Student: How does an antibody hold a site that mixes greasy side chains, exposed strand backbone and an acidic loop? That is the problem posed by heme oxygenase (staphylobilin-producing) 1 from Staphylococcus aureus.

The target is: MKFMAENRLTLTKGTAKDIIERFYTRHGIETLEGFDGMFVTQTLEQEDFDEVKILTVWKSKQAFTDWLKSDVFKAAHKHVRSKNEDESSPIINNKVITYDIGYSYMK

The starting Fv is: VH: EVQLVQSGAEVKKPGASVKVSCKASGYTFTNRQMHWVRQAPGQGLEWIGYIFLALRIITYRRKFQGRVTMTADTSTSTVYMELSSLRSEDTAVYYCARSSVGFFIRVIDYWGQGTLVTVSS VL: DVQVTQSPSSLSASVGDRVTITCRSSQSNRNSSELPSISWYLHKPGKAPQLLIYEFMLRASGVPDRFSGSGSGTDFTLTISSLQPEDFATYYCQQSLDGLYTFGQGTKVEIK

Tutor: Each surface invites different chemistry: nonpolar packing, hydrogen bonds or complementary charge. All structures and outcomes here are computed, not measured. Numbering runs sequentially along each chain; binder residues carry VH or VL, and the rest are the target's.

Student: Tell me if VH Arg32 to Tyr, Phe52 to Tyr, Ile105 to Tyr and Arg106 to Asn compromise binding.

Tutor: Probably, the prediction says, so the start remains the current lead. VH Tyr32 cannot replace arginine's salt bridge to Asp86, VH Tyr105 trades His77 for His79, and the pose shifts. VH Tyr52 gains a hydrogen bond to the Ile92 backbone, apparently too little compensation.

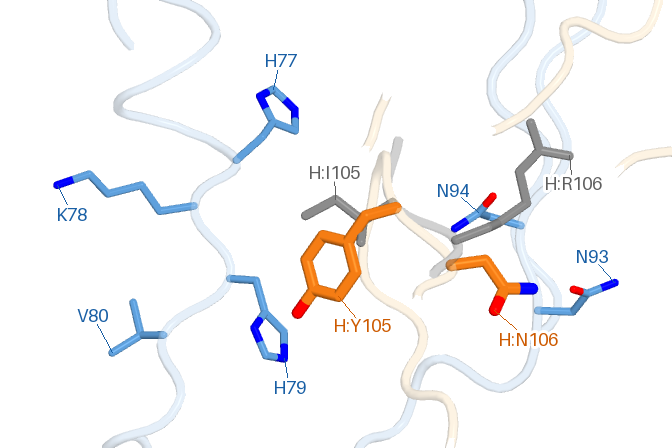
VH Ile105 to Tyr and Arg106 to Asn near target His77, His79 and Asn94, with old side chains gray, new ones orange and target residues blue. The close-ups each come from a single predicted structure, whose polar contacts are dashed; the discussion ignores those that don't recur across predictions.

Student: Do VH Phe104 to Tyr, VL Ser37 to Tyr and VL Met57 to Gln make a better or a worse binder?

Tutor: Neither; predicted binding stays comparable. VH Tyr104 keeps the aromatic neighbors Phe64, Trp67 and Phe73. VL Gln57 exchanges some packing for a hydrogen bond to the Leu68 backbone, while VL Tyr37 only grazes the target. Comparable variants are not carried forward.

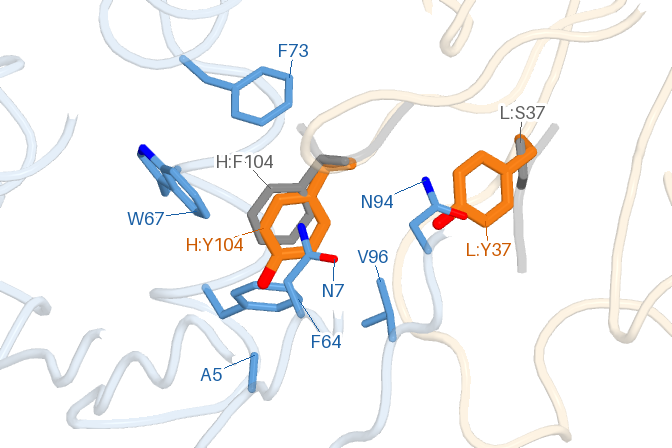
VH Phe104 to Tyr and VL Ser37 to Tyr, with target Phe64, Trp67, Phe73 and Val96.

Student: With VH Phe52 to Leu, Ser100 to Ala, Val101 to Ser and Phe104 to Val, would the binder lose grip?

Tutor: No, its modelled grip stays about the same. VH Leu52 still covers Ile92, and VH Ser101 swaps strand packing for a hydrogen bond to Ser89. VH Val104 gives up the ring's contacts, suggesting that ring is dispensable.

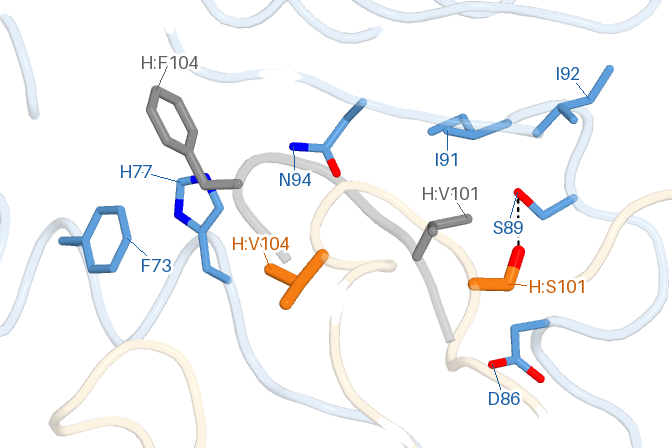
VH Val101 to Ser and Phe104 to Val, with target Phe73, Asp86 and Ser89.

Student: Would VH Ser100 to Gln, Phe103 to His and Phe104 to Lys, plus VL Tyr54 to Val, hurt how it sticks?

Tutor: Yes, they're predicted to hurt slightly. VH Phe103 nestles among Leu9, Phe23, Ile54 and Ile91; the more polar histidine retains only Ile91. The pose shifts, and VH Lys104 lies near Arg81, where like charges may repel.

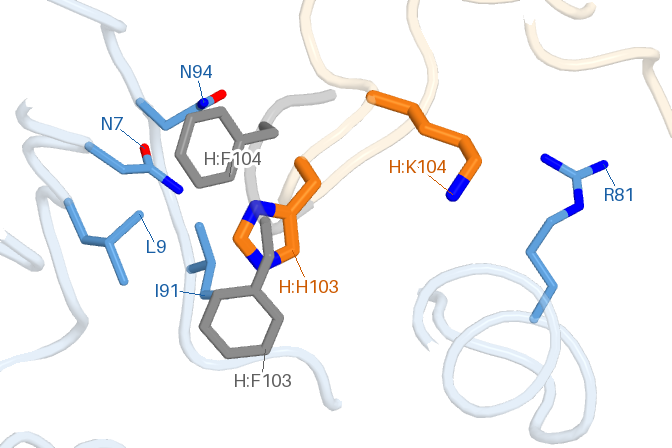
VH Phe103 to His and Phe104 to Lys near target Leu9, Arg81 and Ile91, with the old binder laid onto the new pose.

Student: Evaluate the effect of VL Glu34 to Trp and Leu35 to Trp on affinity.

Tutor: Predicted affinity decreases. VL Trp34 still meets Lys95, and VL Trp35 keeps the backbone bond to Val96 while touching more of the target. The cost may lie in removing a negative charge beside Lys95, or in the lost salt bridges from VH Arg32 and VH Arg98 to Asp86.

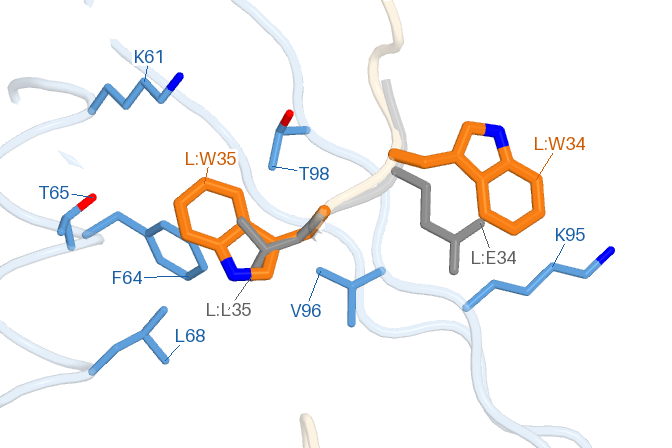
VL Glu34 to Trp and Leu35 to Trp, with target Phe64, Lys95 and Val96.

Student: Tell me if VH Arg32 to Asn, VL Glu34 to Val and VL Ser61 to Lys compromise binding.

Tutor: Yes, predicted binding is compromised. Short, neutral VH Asn32 loses Asp86 and Ile91, and VL Val34 leaves Lys95. The backbone bond from VL Leu35 to Val96 also goes. A new salt bridge from VL Lys61 to Glu85 seemingly cannot compensate.

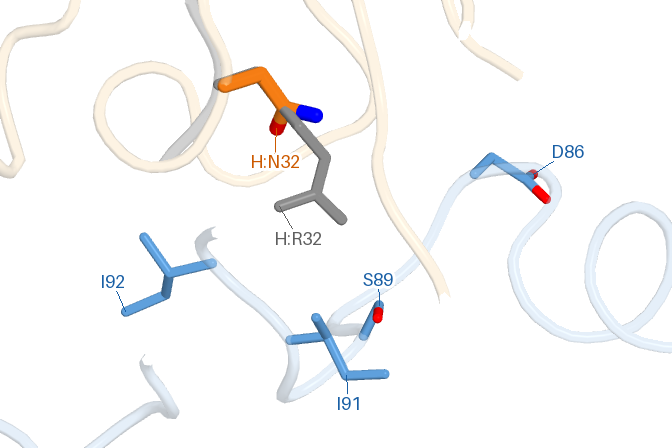
VH Arg32 to Asn, with target Asp86, Ser89 and Ile91.

Student: Could you assess whether VH Phe103 to Thr, VL Met57 to Phe and VL Leu58 to Pro make it better or worse?

Tutor: Neither; it is predicted to stay comparable. VH Thr103 sheds most of the ring's packing but keeps Leu9 and adds a side-chain hydrogen bond to His77. VL Phe57 still lies against Leu68 and Lys69, and VL Pro58 against Phe73. New CDR-H2 contacts with Ile92 may offset the losses.

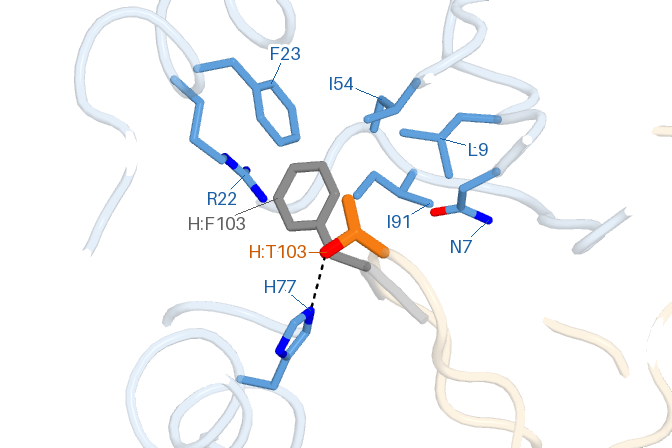
VH Phe103 to Thr, with target Leu9, Phe23 and His77.

Student: If the variant with VH Gly102 to Thr and VL Ser61 to Tyr were made, would it lose grip?

Tutor: No, its grip is expected to tighten, and it becomes the current lead. VH Thr102 preserves the backbone hydrogen bond to Asn94 and adds packing against Val80, which glycine lacked. VL Tyr61 merely brushes Arg81. Neighboring CDR-H3 contacts also rearrange, so neither substitution earns sole credit.

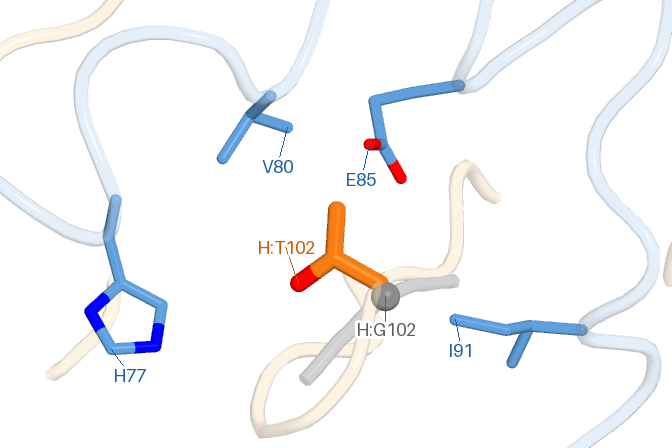
VH Gly102 to Thr, with target His77, Val80 and Ile91.

Student: Would VH Asn31 to Leu and Ile105 to Thr hurt how this lead sticks?

Tutor: No, likely no real effect on predicted binding. VH Leu31 settles against Ile92, while the smaller VH Thr105 loses His77 but keeps its backbone bond to Asn94. Gain and loss may cancel.

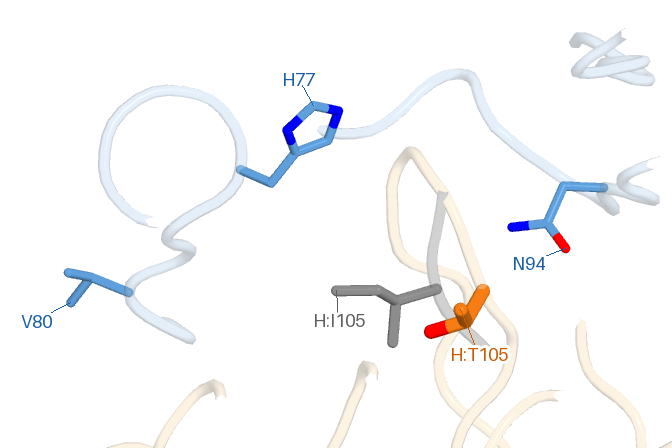
VH Ile105 to Thr, with target His77, Val80 and Asn94.

Student: Evaluate how VL Leu35 to Val and Met57 to His affect affinity.

Tutor: There is no discernible effect on computed affinity. VL Val35 loses Phe64 yet retains the backbone pairing with Val96, which needs no long side chain. VL His57 replaces some packing with a hydrogen bond to the Leu68 backbone.

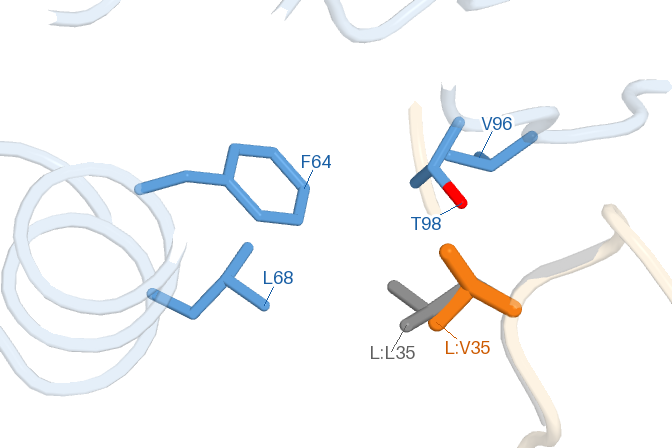
VL Leu35 to Val, with target Phe64 and Val96.

Student: Tell me if VH Val101 to Ser and VL Leu58 to Ile compromise binding.

Tutor: Yes, modelled binding suffers. VH Ser101 abandons Ile91, Asn93 and Asn94 for hydrogen bonds with Asp86 and Ser89, and VH Thr102 loses its bond to Asn94. That may loosen CDR-H3 from the strand, though VL residue 58 also moves from Lys74 to Phe73.

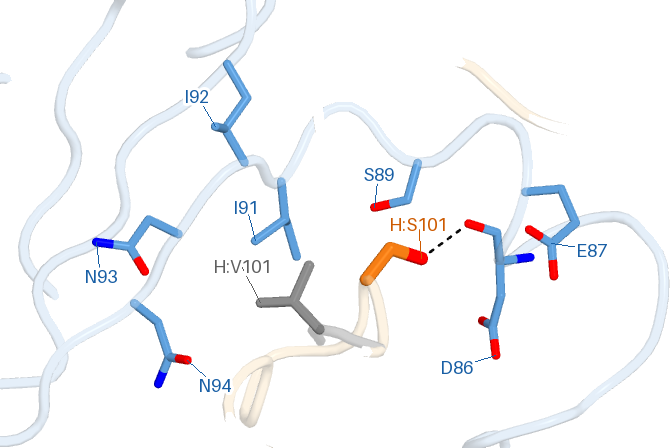
VH Val101 to Ser, with target Asp86, Ser89 and Asn94.

Student: Is it a better or a worse binder with VH Asn31 to Leu, VH Thr102 to Gly and VL Asn29 to Arg?

Tutor: A worse one, by prediction. VH Leu31 gains Ile92, but VH Gly102 surrenders Val80, and neighboring VH Phe103 loses Asn7 and Leu9. VL residue 29 makes no lasting contact either way, so the CDR-H3 losses are a plausible cause.

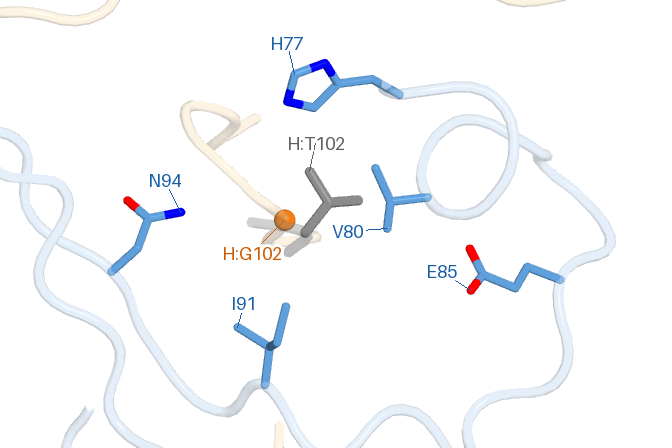
VH Thr102 to Gly, with target Val80 and Asn94.

Student: Would it lose grip with VH Arg32 to Lys, Leu53 to Pro and Thr102 to Gly, plus VL Met57 to Gln?

Tutor: No, its predicted grip is much the same. Val80 packing disappears again, but VH Lys32 forms a salt bridge with Glu85 in place of arginine's bond to Ile91, suggesting either cation suits the acidic loop. VL Gln57 bonds to the Leu68 backbone, and VH Pro53 stays off the interface.

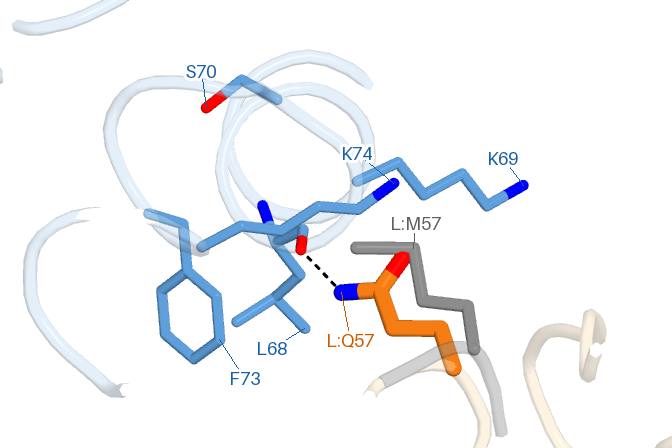
VL Met57 to Gln, with target Leu68, Lys69 and Lys74.

Student: Would VH Val101 to Ser, VH Ile105 to Thr and VL Met57 to Phe hurt how it sticks?

Tutor: No, they're predicted to help slightly, making this the current lead. VH Thr105 leaves His77 and hydrogen-bonds with Asn93 and Asn94, using a hydroxyl that isoleucine lacks. This may secure the strand as VH Ser101 turns toward Ser89. VL Phe57 keeps Leu68 and Lys69. Each substitution appeared earlier without a gain, so context seems to matter.

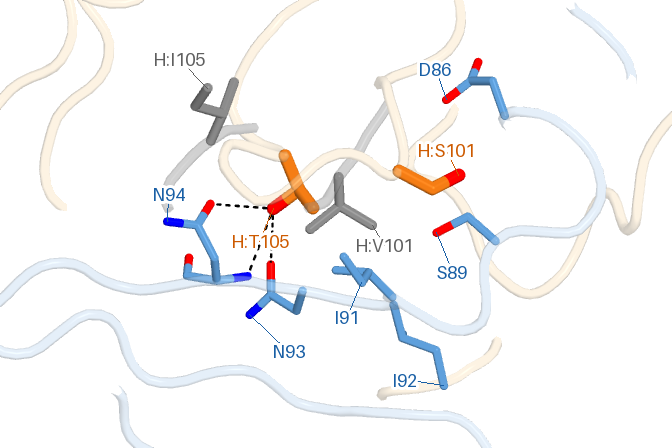
VH Ile105 to Thr and Val101 to Ser near target Ser89, Asn93 and Asn94, with the old binder laid onto the new pose.

Student: Evaluate the effect of VH Ala54 to Val, VL Glu34 to Asp and VL Leu58 to Met on affinity.

Tutor: Computed affinity decreases, and the local contacts don't explain it. VL Asp34 and VL Met58 keep their predecessors' partners, while VH Val54 makes fuller contact with Phe49 and Ile92. Elsewhere, VH Arg32 switches from Asp86 to Glu85.

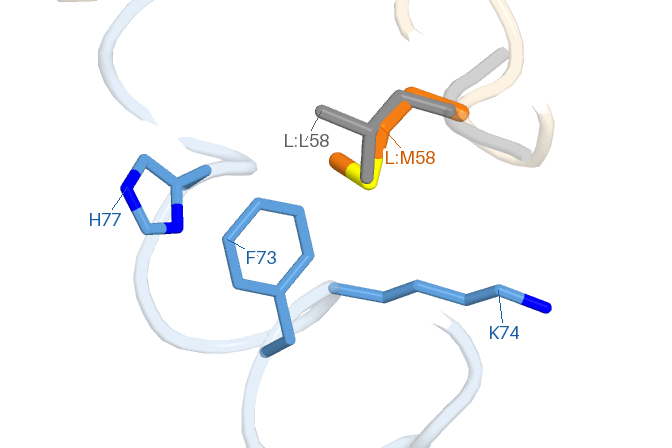
VL Leu58 to Met, with target Phe73, Lys74 and His77.

Student: Tell me if VH Thr102 to Gly and Phe104 to Thr, with VL Phe57 to Tyr and Leu97 to Gln, compromise binding.

Tutor: No, predicted binding is intact, at about the same level. VL Tyr57 lies against Leu68 and Lys69 as phenylalanine does. VH Thr104 releases Phe73 and His77, again suggesting the ring is optional. VH residue 102 and VL residue 97 make little contact before or after.

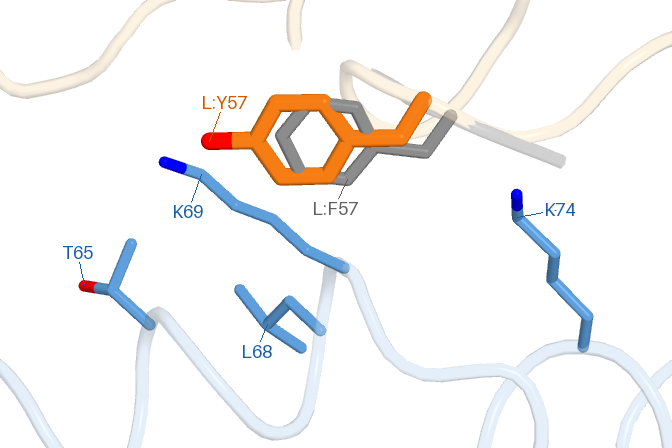
VL Phe57 to Tyr, with target Leu68 and Lys69.

Student: Do VH Asn31 to Leu, Phe52 to Leu, Thr102 to Gly and Phe104 to Val give a better or a worse binder?

Tutor: A better binder, by prediction, and it becomes the current lead. VH Leu31 adds Thr12 and joins VH Leu52 and VH Ala54 around Ile92, plausibly a snugger nonpolar cluster. VH Thr102 has already left Val80 in the previous lead, so glycine may now cost little. VH Val104 only skims His77 and Asn94. No single substitution can claim the gain.

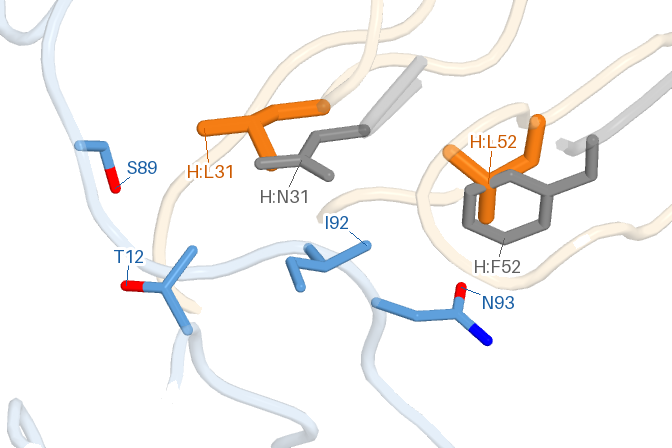
VH Asn31 to Leu and Phe52 to Leu, with target Thr12, Ile92 and Asn93.

Student: Which design ranks best overall?

Tutor: That one, predicted to bind far better than the start. It carries VH Leu31, Leu52, Ser101, Val104 and Thr105, plus VL Phe57 and Tyr61, with VH residue 102 back to glycine.

Its sequence is: VH: EVQLVQSGAEVKKPGASVKVSCKASGYTFTLRQMHWVRQAPGQGLEWIGYILLALRIITYRRKFQGRVTMTADTSTSTVYMELSSLRSEDTAVYYCARSSSGFVTRVIDYWGQGTLVTVSS VL: DVQVTQSPSSLSASVGDRVTITCRSSQSNRNSSELPSISWYLHKPGKAPQLLIYEFFLRAYGVPDRFSGSGSGTDFTLTISSLQPEDFATYYCQQSLDGLYTFGQGTKVEIK

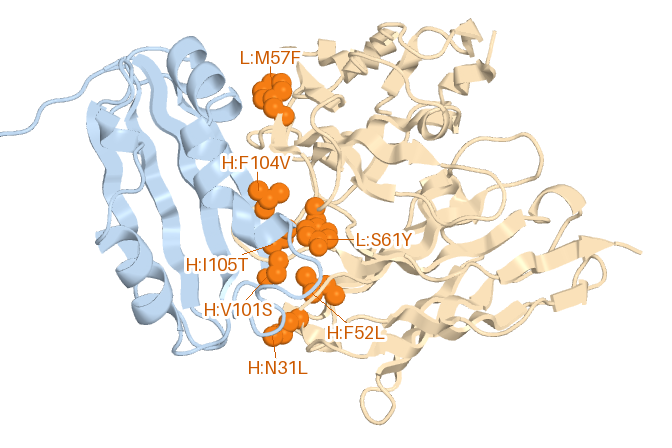
The whole final complex, with the target pale blue, the binder pale orange and side chains that differ from the start as orange spheres.

Student: So what does this target want from a binder?

Tutor: The predictions favor hydrogen bonds along its strand, with nonpolar packing alongside. VH Thr105 bonds to Asn93 and Asn94, the VL Leu35 backbone pairs with Val96, and aliphatic residues at VH 31, 52, 54 and 55 surround Ile92. VH Phe103 sits among Leu9, Phe23 and Ile54, although threonine is tolerated in one combination, while VH 104 needs no ring. VL Phe57 and VL Leu58 cover the helical surface at Leu68 and Phe73. At the acidic loop, they favor positive charges at VH 32 and 98, with VH Ser101 bonding to Ser89 when VH Thr105 holds the strand.

They lean against neutral replacements at VH 32, histidine at VH 103 paired with lysine at VH 104, and replacing VL Glu34 beside Lys95. Those substitutions always come with others, so each caution remains an inference.